Mutations in an antibody Fv directed at general stress protein CsbD

The target was general stress protein CsbD from Celeribacter, or possibly one domain of it: MRWSSIEDKWFRFKSKAKQEWGALSDAQLDEIAGDRDRLEREIAATYGKTPDEVRFDVSSWKERVAVA

The starting Fv, numbered sequentially along its heavy (H:) and light (L:) chains, was: VH: EVQLVESGGGLVQPGGSLRLSCAASGFTFDDYRIHWVRQSPGKGLEWVARINAAINSKRYADSVKGRFTISADTSKNTAYLQMNSLRAEDTAIYYCSRSDSDVGDYFDYWGQGTLVTVSS VL: DIQMTQSPILLSASVGDRVTITCRASQDIEDDLAWYQQRTNGSPRLLIYSATSLQSGVPSRFSGSRSGTDFTLTISSLQPEDEADYYCQQDYNSPLTFGAGTKVEIK

Computed backbone of the complex, before any changes:
């Protein structure tokens, strides 16, 4: 699954993102609006992770929600 | 048999408006995203906007947000780009293209393009 | 935004030559890269998607490869009809971005 499918259906995927990154608020997830760069920046800031760590985490999550 | 045909280009003054059309045929419109991609000598190929008409999902390049609106009329298999507050840097050939909404944004078919010139 | 850097800008080669065009991404983009051909006065045509997959109807002399963030389009034996501009494009993240292009000329 490419990120564009997650972007298109953010209304579906934002609850799954909340399950994965529970420290992100519903307001943050709404503002992210499926923008991958913004999601990664919010995760990095909230969880104190490096950009590379977050890119890996988001890539892994993307693959898990594709097969689920 | 897949076809995308752009129309509506022309000469317009800065601050003006134009509406482009992309008439699609030969495929199931709701299975694909329609994109606008423009090409200019100064900036090369630049993605502008996309629509997934089946779910009314839209995305825009930052350079056009607030000025351009993408839309679709599924009953006519047609996508539109409403361009307002046009600037000289919007001068380009505007292509419509499609991508499979289940696969990714690789553009397997492109229209012939329509020229938009913004000049005083 | 993800920058796609193409090289060379201009390539002059003879019919039958092996031609290699490179595209480098400014970050890891997995295999989310496409190659397009644009002949003079033509629209872009998809050649390669997902870095290495040949699009239906494209001659087998075209191939794509990836090494990390470096992507390569290869034409194994250049033909006269291959004179064109070539562009890479990433589909990893919005906004979708293209390389600046490589002009391939027949000398």
């Amino acid at each position: 699954m490419r990120w564009s499918s997650i972007e298109d259906k953010w209304f579906r995927f934002k609850s799954k993102a909340k399950q994965e990154w529970g420290a992100l608020s519903d307001a943050q997830l709404d503002e992210i609006a499926g923008d991958r760069d913004r999601l990664e920046r919010e995760i990095a800031a909230t969880y104190g992770k490096t950009p590379d760590e977050v890119r890996f985490d988001v890539s892994s999550w993307k693959e898990r929600v594709a097969v689920a | 048999e897949v076809q995308l045909v752009e129309s509506g280009g022309g000469l317009v003054q800065p601050g003006g408006s134009l509406r482009l059309s992309c008439a699609a045929s030969g495929f199931t419109f709701d299975d694909y995203r329609i994109h606008w991609v423009r090409q200019s000598p100064g900036k090369g190929l630049e993605w502008v906007a996309r629509i997934n008409a089946a779910i009314n999902s839209k995305r825009y390049a930052d350079s056009v947000k607030g000025r351009f609106t993408i839309s679709a009329d599924t009953s006519k298999n047609t996508a539109y780009l409403q361009m307002n507050s046009l600037r000289a840097e919007d001068t380009a050939i505007y292509y419509c293209s499609r991508s499979d909404s289940d696969v990714g944004d690789y553009f397997d078919y492109w229209g012939q393009g329509t020229l938009v010139t913004v000049s005083s | 935004d993800i920058q796609m850097t193409q090289s060379p800008i201009l390539l002059s080669a003879s019919v039958g030559d092996r031609v290699t065009i490179t595209c480098r991404a400014s970050q890891d983009i997995e295999d989310d890269l496409a190659w397009y051909q644009q002949r003079t006065n033509g629209s872009p045509r998809l050649l390669i998607y997902s870095a290495t997959s040949l699009q239906s109807g494209v001659p087998s002399r075209f191939s794509g490869s990836r090494s990390g963030t470096d992507f390569t389009l290869t034409i194994s034996s250049l033909q006269p009809e291959d004179e064109a501009d070539y562009y890479c494009q990433q589909d990893y993240n919005s906004p979708l971005t293209f390389g600046a292009g490589t002009k391939v000329e027949i000398k």

All structures and binding outcomes described here were computed, and none was measured.

Predicted binding strength for the L:Ser50Asn mutant was level with the starting design, the initial reference. Asparagine hydrogen-bonded to target Arg2 from CDR-L2 as serine had, suggesting that either small polar side chain could serve. The mutation was not kept.

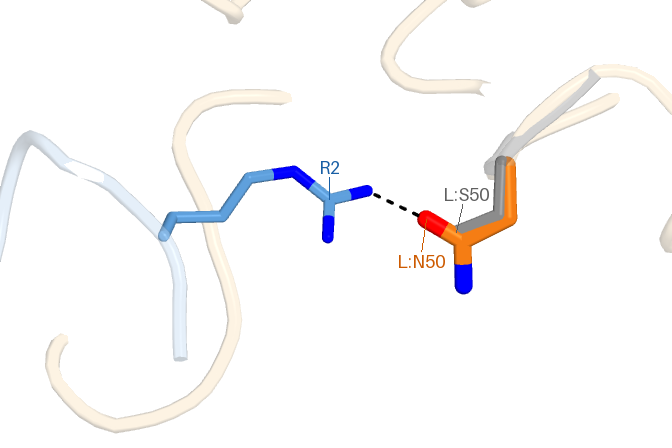
L:Ser50Asn beside target Arg2, with the old side chain in gray, the new one in orange and the target in blue. The close-ups each come from a single predicted structure, whose polar contacts are dashed; the text counts only contacts that most of the models share.

H:Arg33Tyr was predicted to give a worse binder. In CDR-H1, the arginine had lain against target Ser4 and Asp8, hydrogen-bonding to the first and forming a salt bridge with the second. The mutant could not be placed reliably on the target, although losing a positive charge beside Asp8 was a plausible cause.

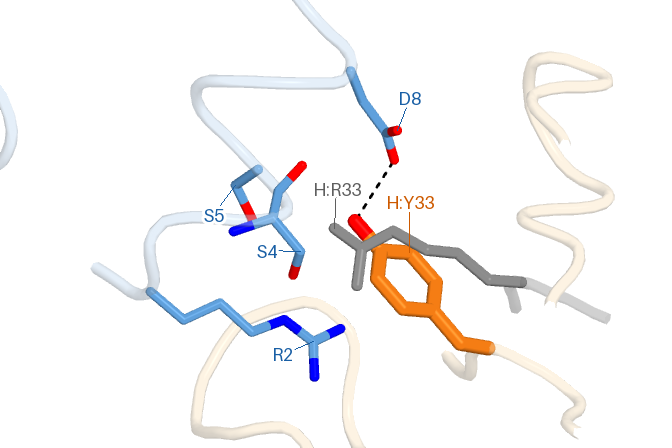
H:Arg33Tyr with target Arg2, Ser4, Ser5 and Asp8.

Engineered into the reference, H:Ser57Gly/H:Tyr106Leu preserved predicted binding. Glycine gave up a CDR-H2 hydrogen bond to target Asp8, and leucine only grazed target Arg2, which the CDR-H3 tyrosine had packed against and hydrogen-bonded. L:Asp91 gained packing against Arg2, perhaps in compensation. The reference was unchanged.

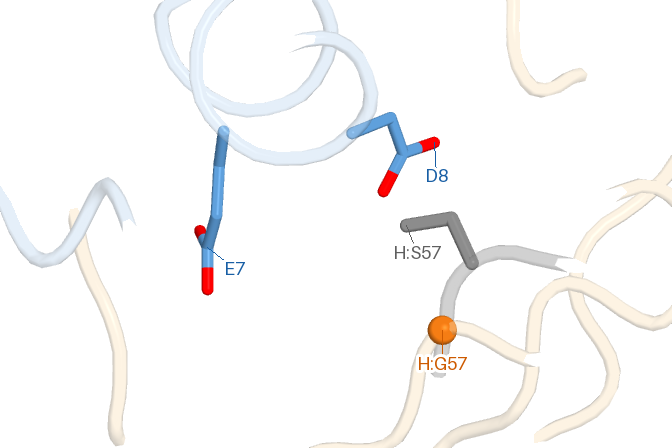
H:Ser57Gly with target Glu7 and Asp8.

Computed binding strength for H:Arg50Lys/L:Tyr92Phe was far higher than for the reference. In CDR-H2, lysine retained the salt bridge to target Glu7 but not that to Asp8. In CDR-L3, phenylalanine lost the hydrogen bond to target Arg36 but packed against both Arg36 and Arg55, whose flat, charged ends can stack well on an aromatic ring. This comparison could not separate the two mutations, and both entered the new reference.

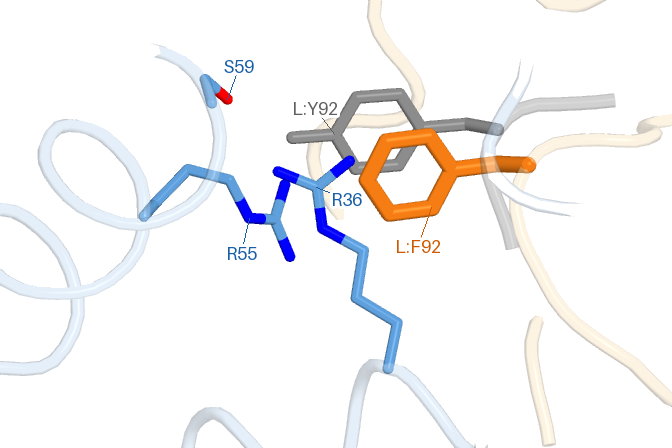
L:Tyr92Phe with target Arg36, Arg55 and Ser59.

The reversion L:Phe92Tyr was predicted to be a worse binder. The restored hydroxyl came with a hydrogen bond to target Arg36, but packing against Arg55 disappeared. This single change showed that phenylalanine was preferred, perhaps because contact with both arginines was worth more than the hydrogen bond. L:Phe92 stayed.

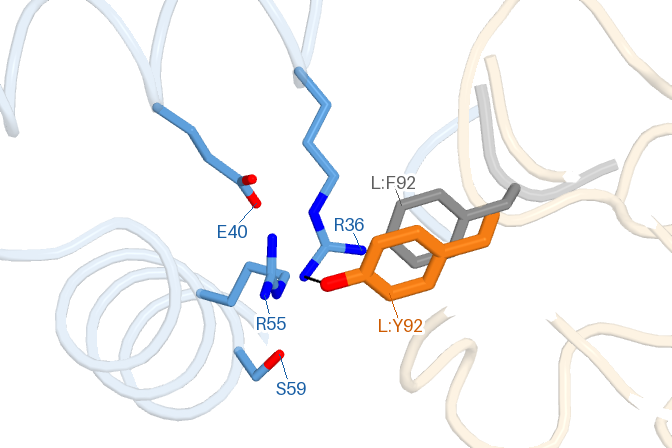
L:Phe92Tyr with target Arg36, Glu40, Arg55 and Ser59.

Introducing H:Asn52Ser/H:Asp105Asn greatly loosened modelled binding. The shorter serine scarcely reached target Asp8, which the CDR-H2 asparagine had packed against and hydrogen-bonded. The pose shifted, and H:Ser57 also lost its bond to Asp8. Removing the negative charge of H:Asp105 near target Glu7 might have been expected to help, so the loss around Asp8 was the likelier cause.

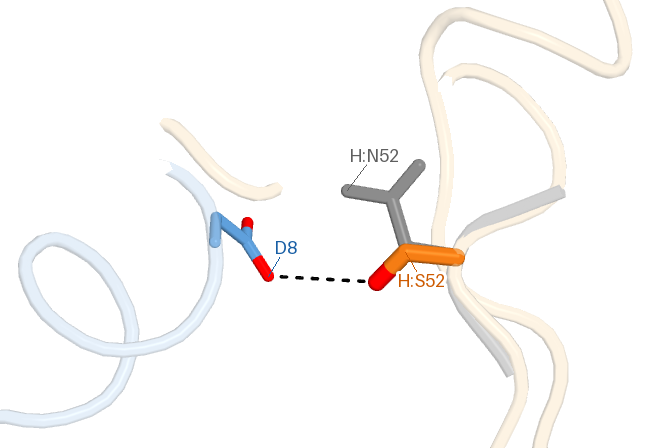
H:Asn52Ser beside target Asp8, with the old binder laid onto the new pose.

Predicted binding strength for H:Asn52Trp/L:Asp91Val fell far below that of the reference. Tryptophan packed against target Asp8 and Lys9 but lacked the asparagine's hydrogen bond, while valine removed a CDR-L3 salt bridge to target Arg2. Each mutation deprived a charged residue of a polar partner, and either could have explained the decline.

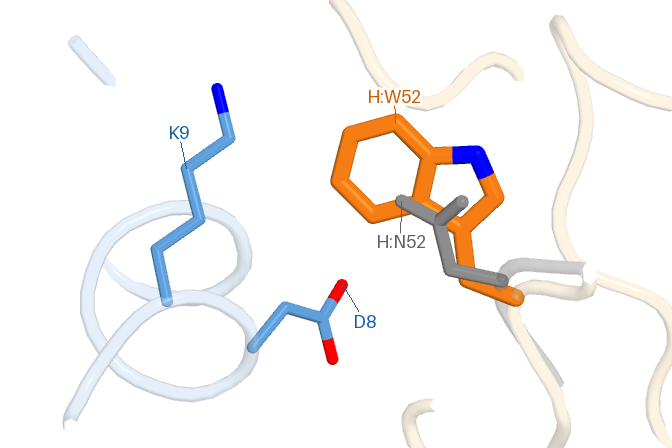
H:Asn52Trp with target Asp8 and Lys9.

H:Arg33Ser/L:Phe92Tyr was also predicted to bind less well. Serine lost the arginine's hydrogen bonds to target Ser4 and its salt bridge to Asp8, and H:Lys50 switched from Glu7 to Asp8. Tyrosine hydrogen-bonded to target Arg36 and Arg55 but packed only against Arg36. Because the tyrosine had been unfavorable by itself, the cost of the serine remained uncertain.

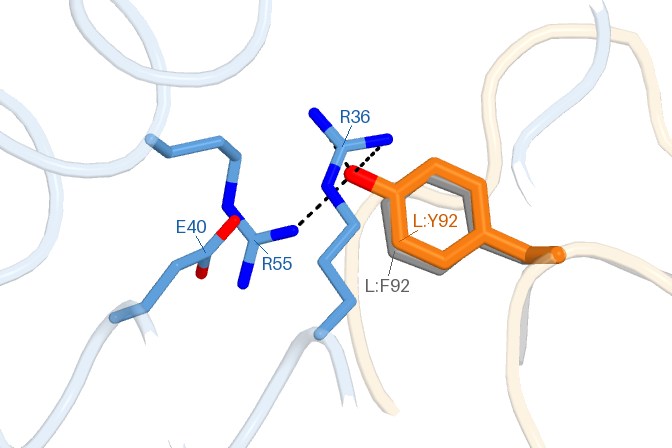
L:Phe92Tyr with target Arg36, Glu40 and Arg55.

Built into the reference, H:Tyr106Ser/L:Pro95Leu tightened predicted binding. Serine abandoned the tyrosine's packing against target Arg2, and leucine in CDR-L3 just brushed target Asp37, where proline had made no lasting contact. These direct contacts did not explain the gain. Elsewhere, H:Arg33 gained a salt bridge to target Glu7 and H:Ser101 engaged Ser4, but the same changes had accompanied the unfavorable L:Phe92Tyr reversion. Both mutations were carried into the new reference.

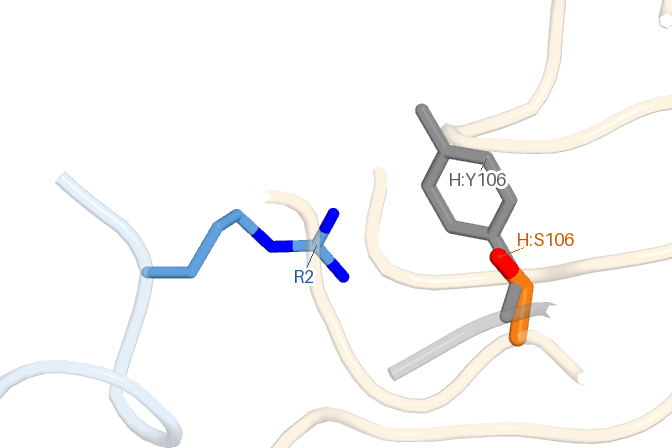
H:Tyr106Ser beside target Arg2.

Computed binding strength for H:Val103Leu/H:Gly104Asp was lower than for this reference. Aspartate formed a salt bridge with target Arg2, which glycine had only skimmed, but the backbone hydrogen bond from H:103 to Arg2 was lost. So were the packing and backbone bond of H:Ser101 with target Ser4. The larger side chains may have disturbed the fit of CDR-H3 by more than the new charge pair could repay.

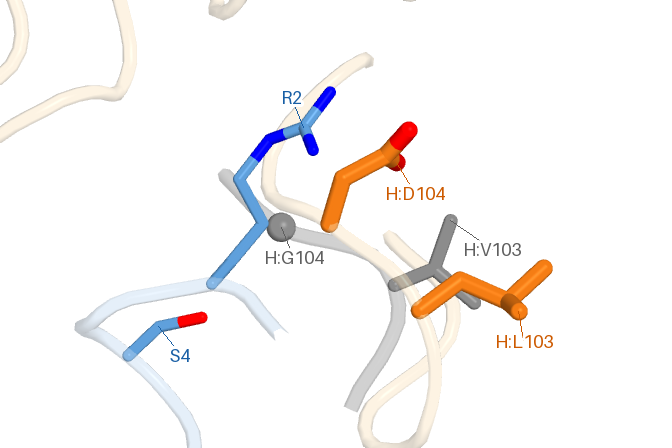
H:Val103Leu/H:Gly104Asp with target Arg2 and Ser4.

The reversion H:Lys50Arg was predicted to give a better binder. Both side chains formed a salt bridge with target Glu7, but with arginine, H:Asp105 no longer lay close to that like charge. Relief of this repulsion may have helped, as may arginine's broader hydrogen-bonding group. The result also suggested that the earlier gain from H:Arg50Lys/L:Tyr92Phe had come from the phenylalanine. This mutant became the reference.

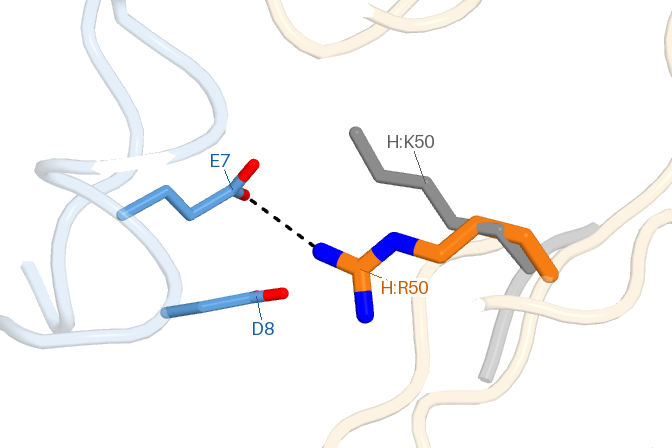
H:Lys50Arg with target Glu7 and Asp8.

Adding H:Ser57Gly/H:Asp105Tyr sharply weakened modelled binding. Glycine removed only a marginal contact with target Asp8. Tyrosine packed against target Ser4, which aspartate had hardly reached, and hydrogen-bonded to Glu7, but H:Arg33 lost its hold on both residues. Since H:Ser57Gly had been tolerated in an earlier pair, displacement of the arginine by the bulky ring was the more plausible explanation.

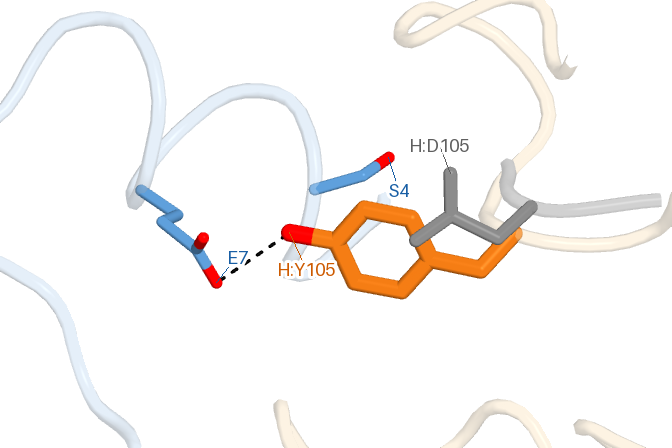
H:Asp105Tyr with target Ser4 and Glu7.

Predicted binding strength for H:Arg50Tyr/H:Gly104Glu was far lower than for the reference. Tyrosine could not replace the salt bridge to target Glu7, and glutamate made only glancing contact with target Arg2. H:Val103 again lost its backbone bond to Arg2. The result was consistent with a need for positive charge at H:50, for glycine at H:104, or for both.

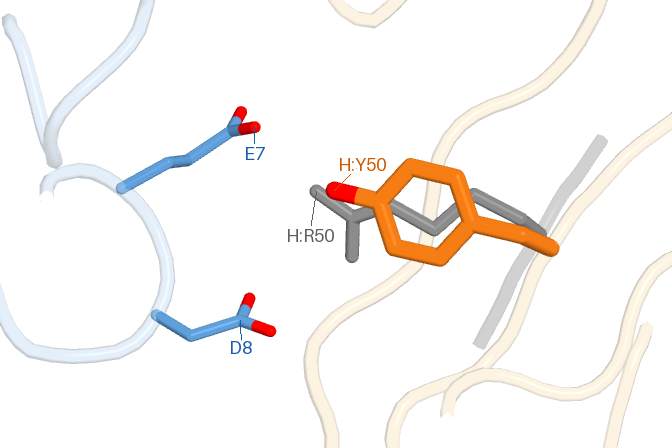
H:Arg50Tyr with target Glu7 and Asp8.

H:Ser101Tyr/L:Asp28Lys was predicted to be a much worse binder. Tyrosine kept the CDR-H3 backbone bonds to target Ser4 and Ser5 but replaced the serine's hydrogen bond to Asp8 with packing. In CDR-L1, both aspartate and lysine lay at the fringe of target Arg55, so the charge reversal may have added some repulsion. Neither effect was isolated.

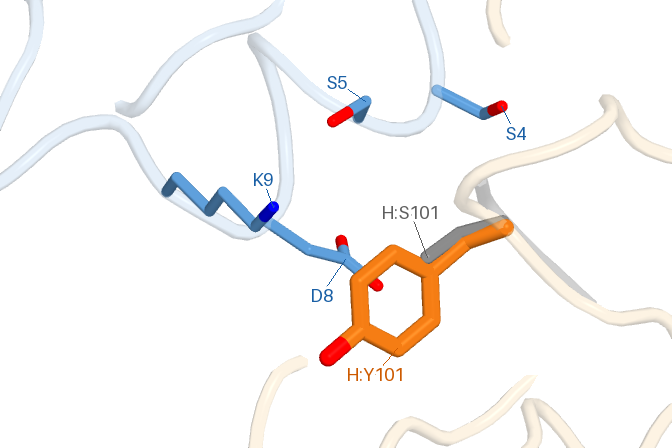
H:Ser101Tyr with target Ser4, Ser5, Asp8 and Lys9.

Placed in the reference, H:Ser101Ile/H:Asp102Glu greatly loosened predicted binding. Isoleucine lost the serine's hydrogen bonds to target Ser4, Ser5 and Asp8. Glutamate, despite having the same charge as aspartate, kept neither the hydrogen bond to Ser5 nor the salt bridge to target Lys9. This stretch of CDR-H3 appeared to depend on short polar side chains fitting closely against the helix.

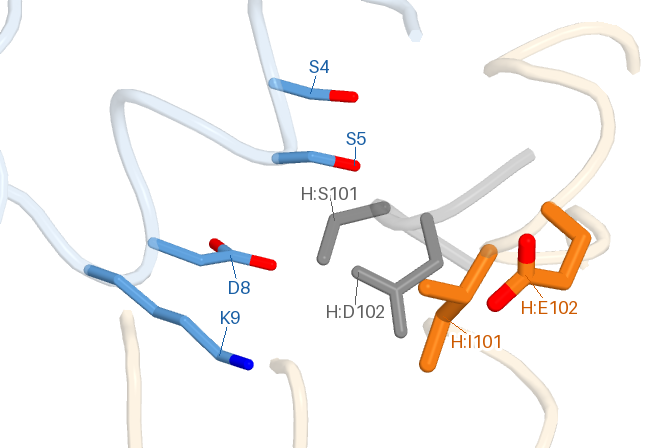
H:Ser101Ile/H:Asp102Glu with target Ser4, Ser5, Asp8 and Lys9.

The best design overall was therefore the reference established by H:Lys50Arg. It differed from the start by H:Tyr106Ser/L:Tyr92Phe/L:Pro95Leu and was predicted to bind far better, through a confidently modelled interface.

Its sequence was: VH: EVQLVESGGGLVQPGGSLRLSCAASGFTFDDYRIHWVRQSPGKGLEWVARINAAINSKRYADSVKGRFTISADTSKNTAYLQMNSLRAEDTAIYYCSRSDSDVGDSFDYWGQGTLVTVSS VL: DIQMTQSPILLSASVGDRVTITCRASQDIEDDLAWYQQRTNGSPRLLIYSATSLQSGVPSRFSGSRSGTDFTLTISSLQPEDEADYYCQQDFNSLLTFGAGTKVEIK

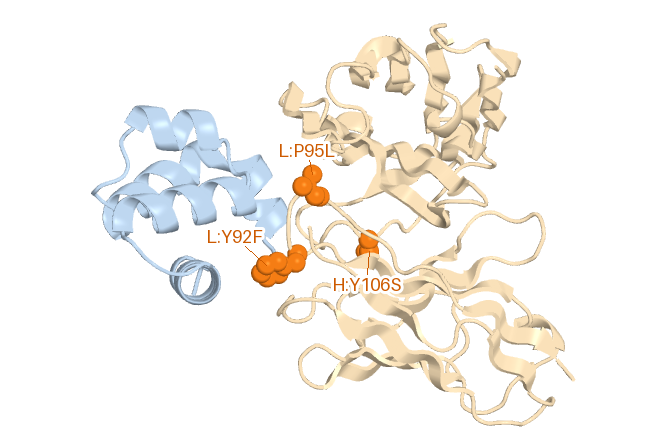
The final complex, with the target in pale blue, the binder in pale orange and side chains that differ from the start as orange spheres.

Taken together, the predictions favored positive and polar partners for target Glu7 and Asp8: arginine at H:33 and H:50, supported by H:Arg59 and H:Asn52. They favored short polar residues at H:101 and H:102 against target Ser4, Ser5, Asp8 and Lys9, with H:Val103 and H:Gly104 left in place. Target Arg2 was held by the acidic L:Asp32 and L:Asp91 and a small polar residue at L:50, while target Arg36 and Arg55 were better served by phenylalanine than tyrosine at L:92. H:Ser106 and L:Leu95 were favored as a pair.

The changes to avoid, according to these predictions, were those that removed charged or hydrogen-bonding partners of target Glu7 and Asp8 at H:33, H:50 and H:52, or enlarged side chains from H:101 to H:105, even when a new contact resulted. Most of these were tested in pairs, so the evidence was firmer for the regions than for individual positions.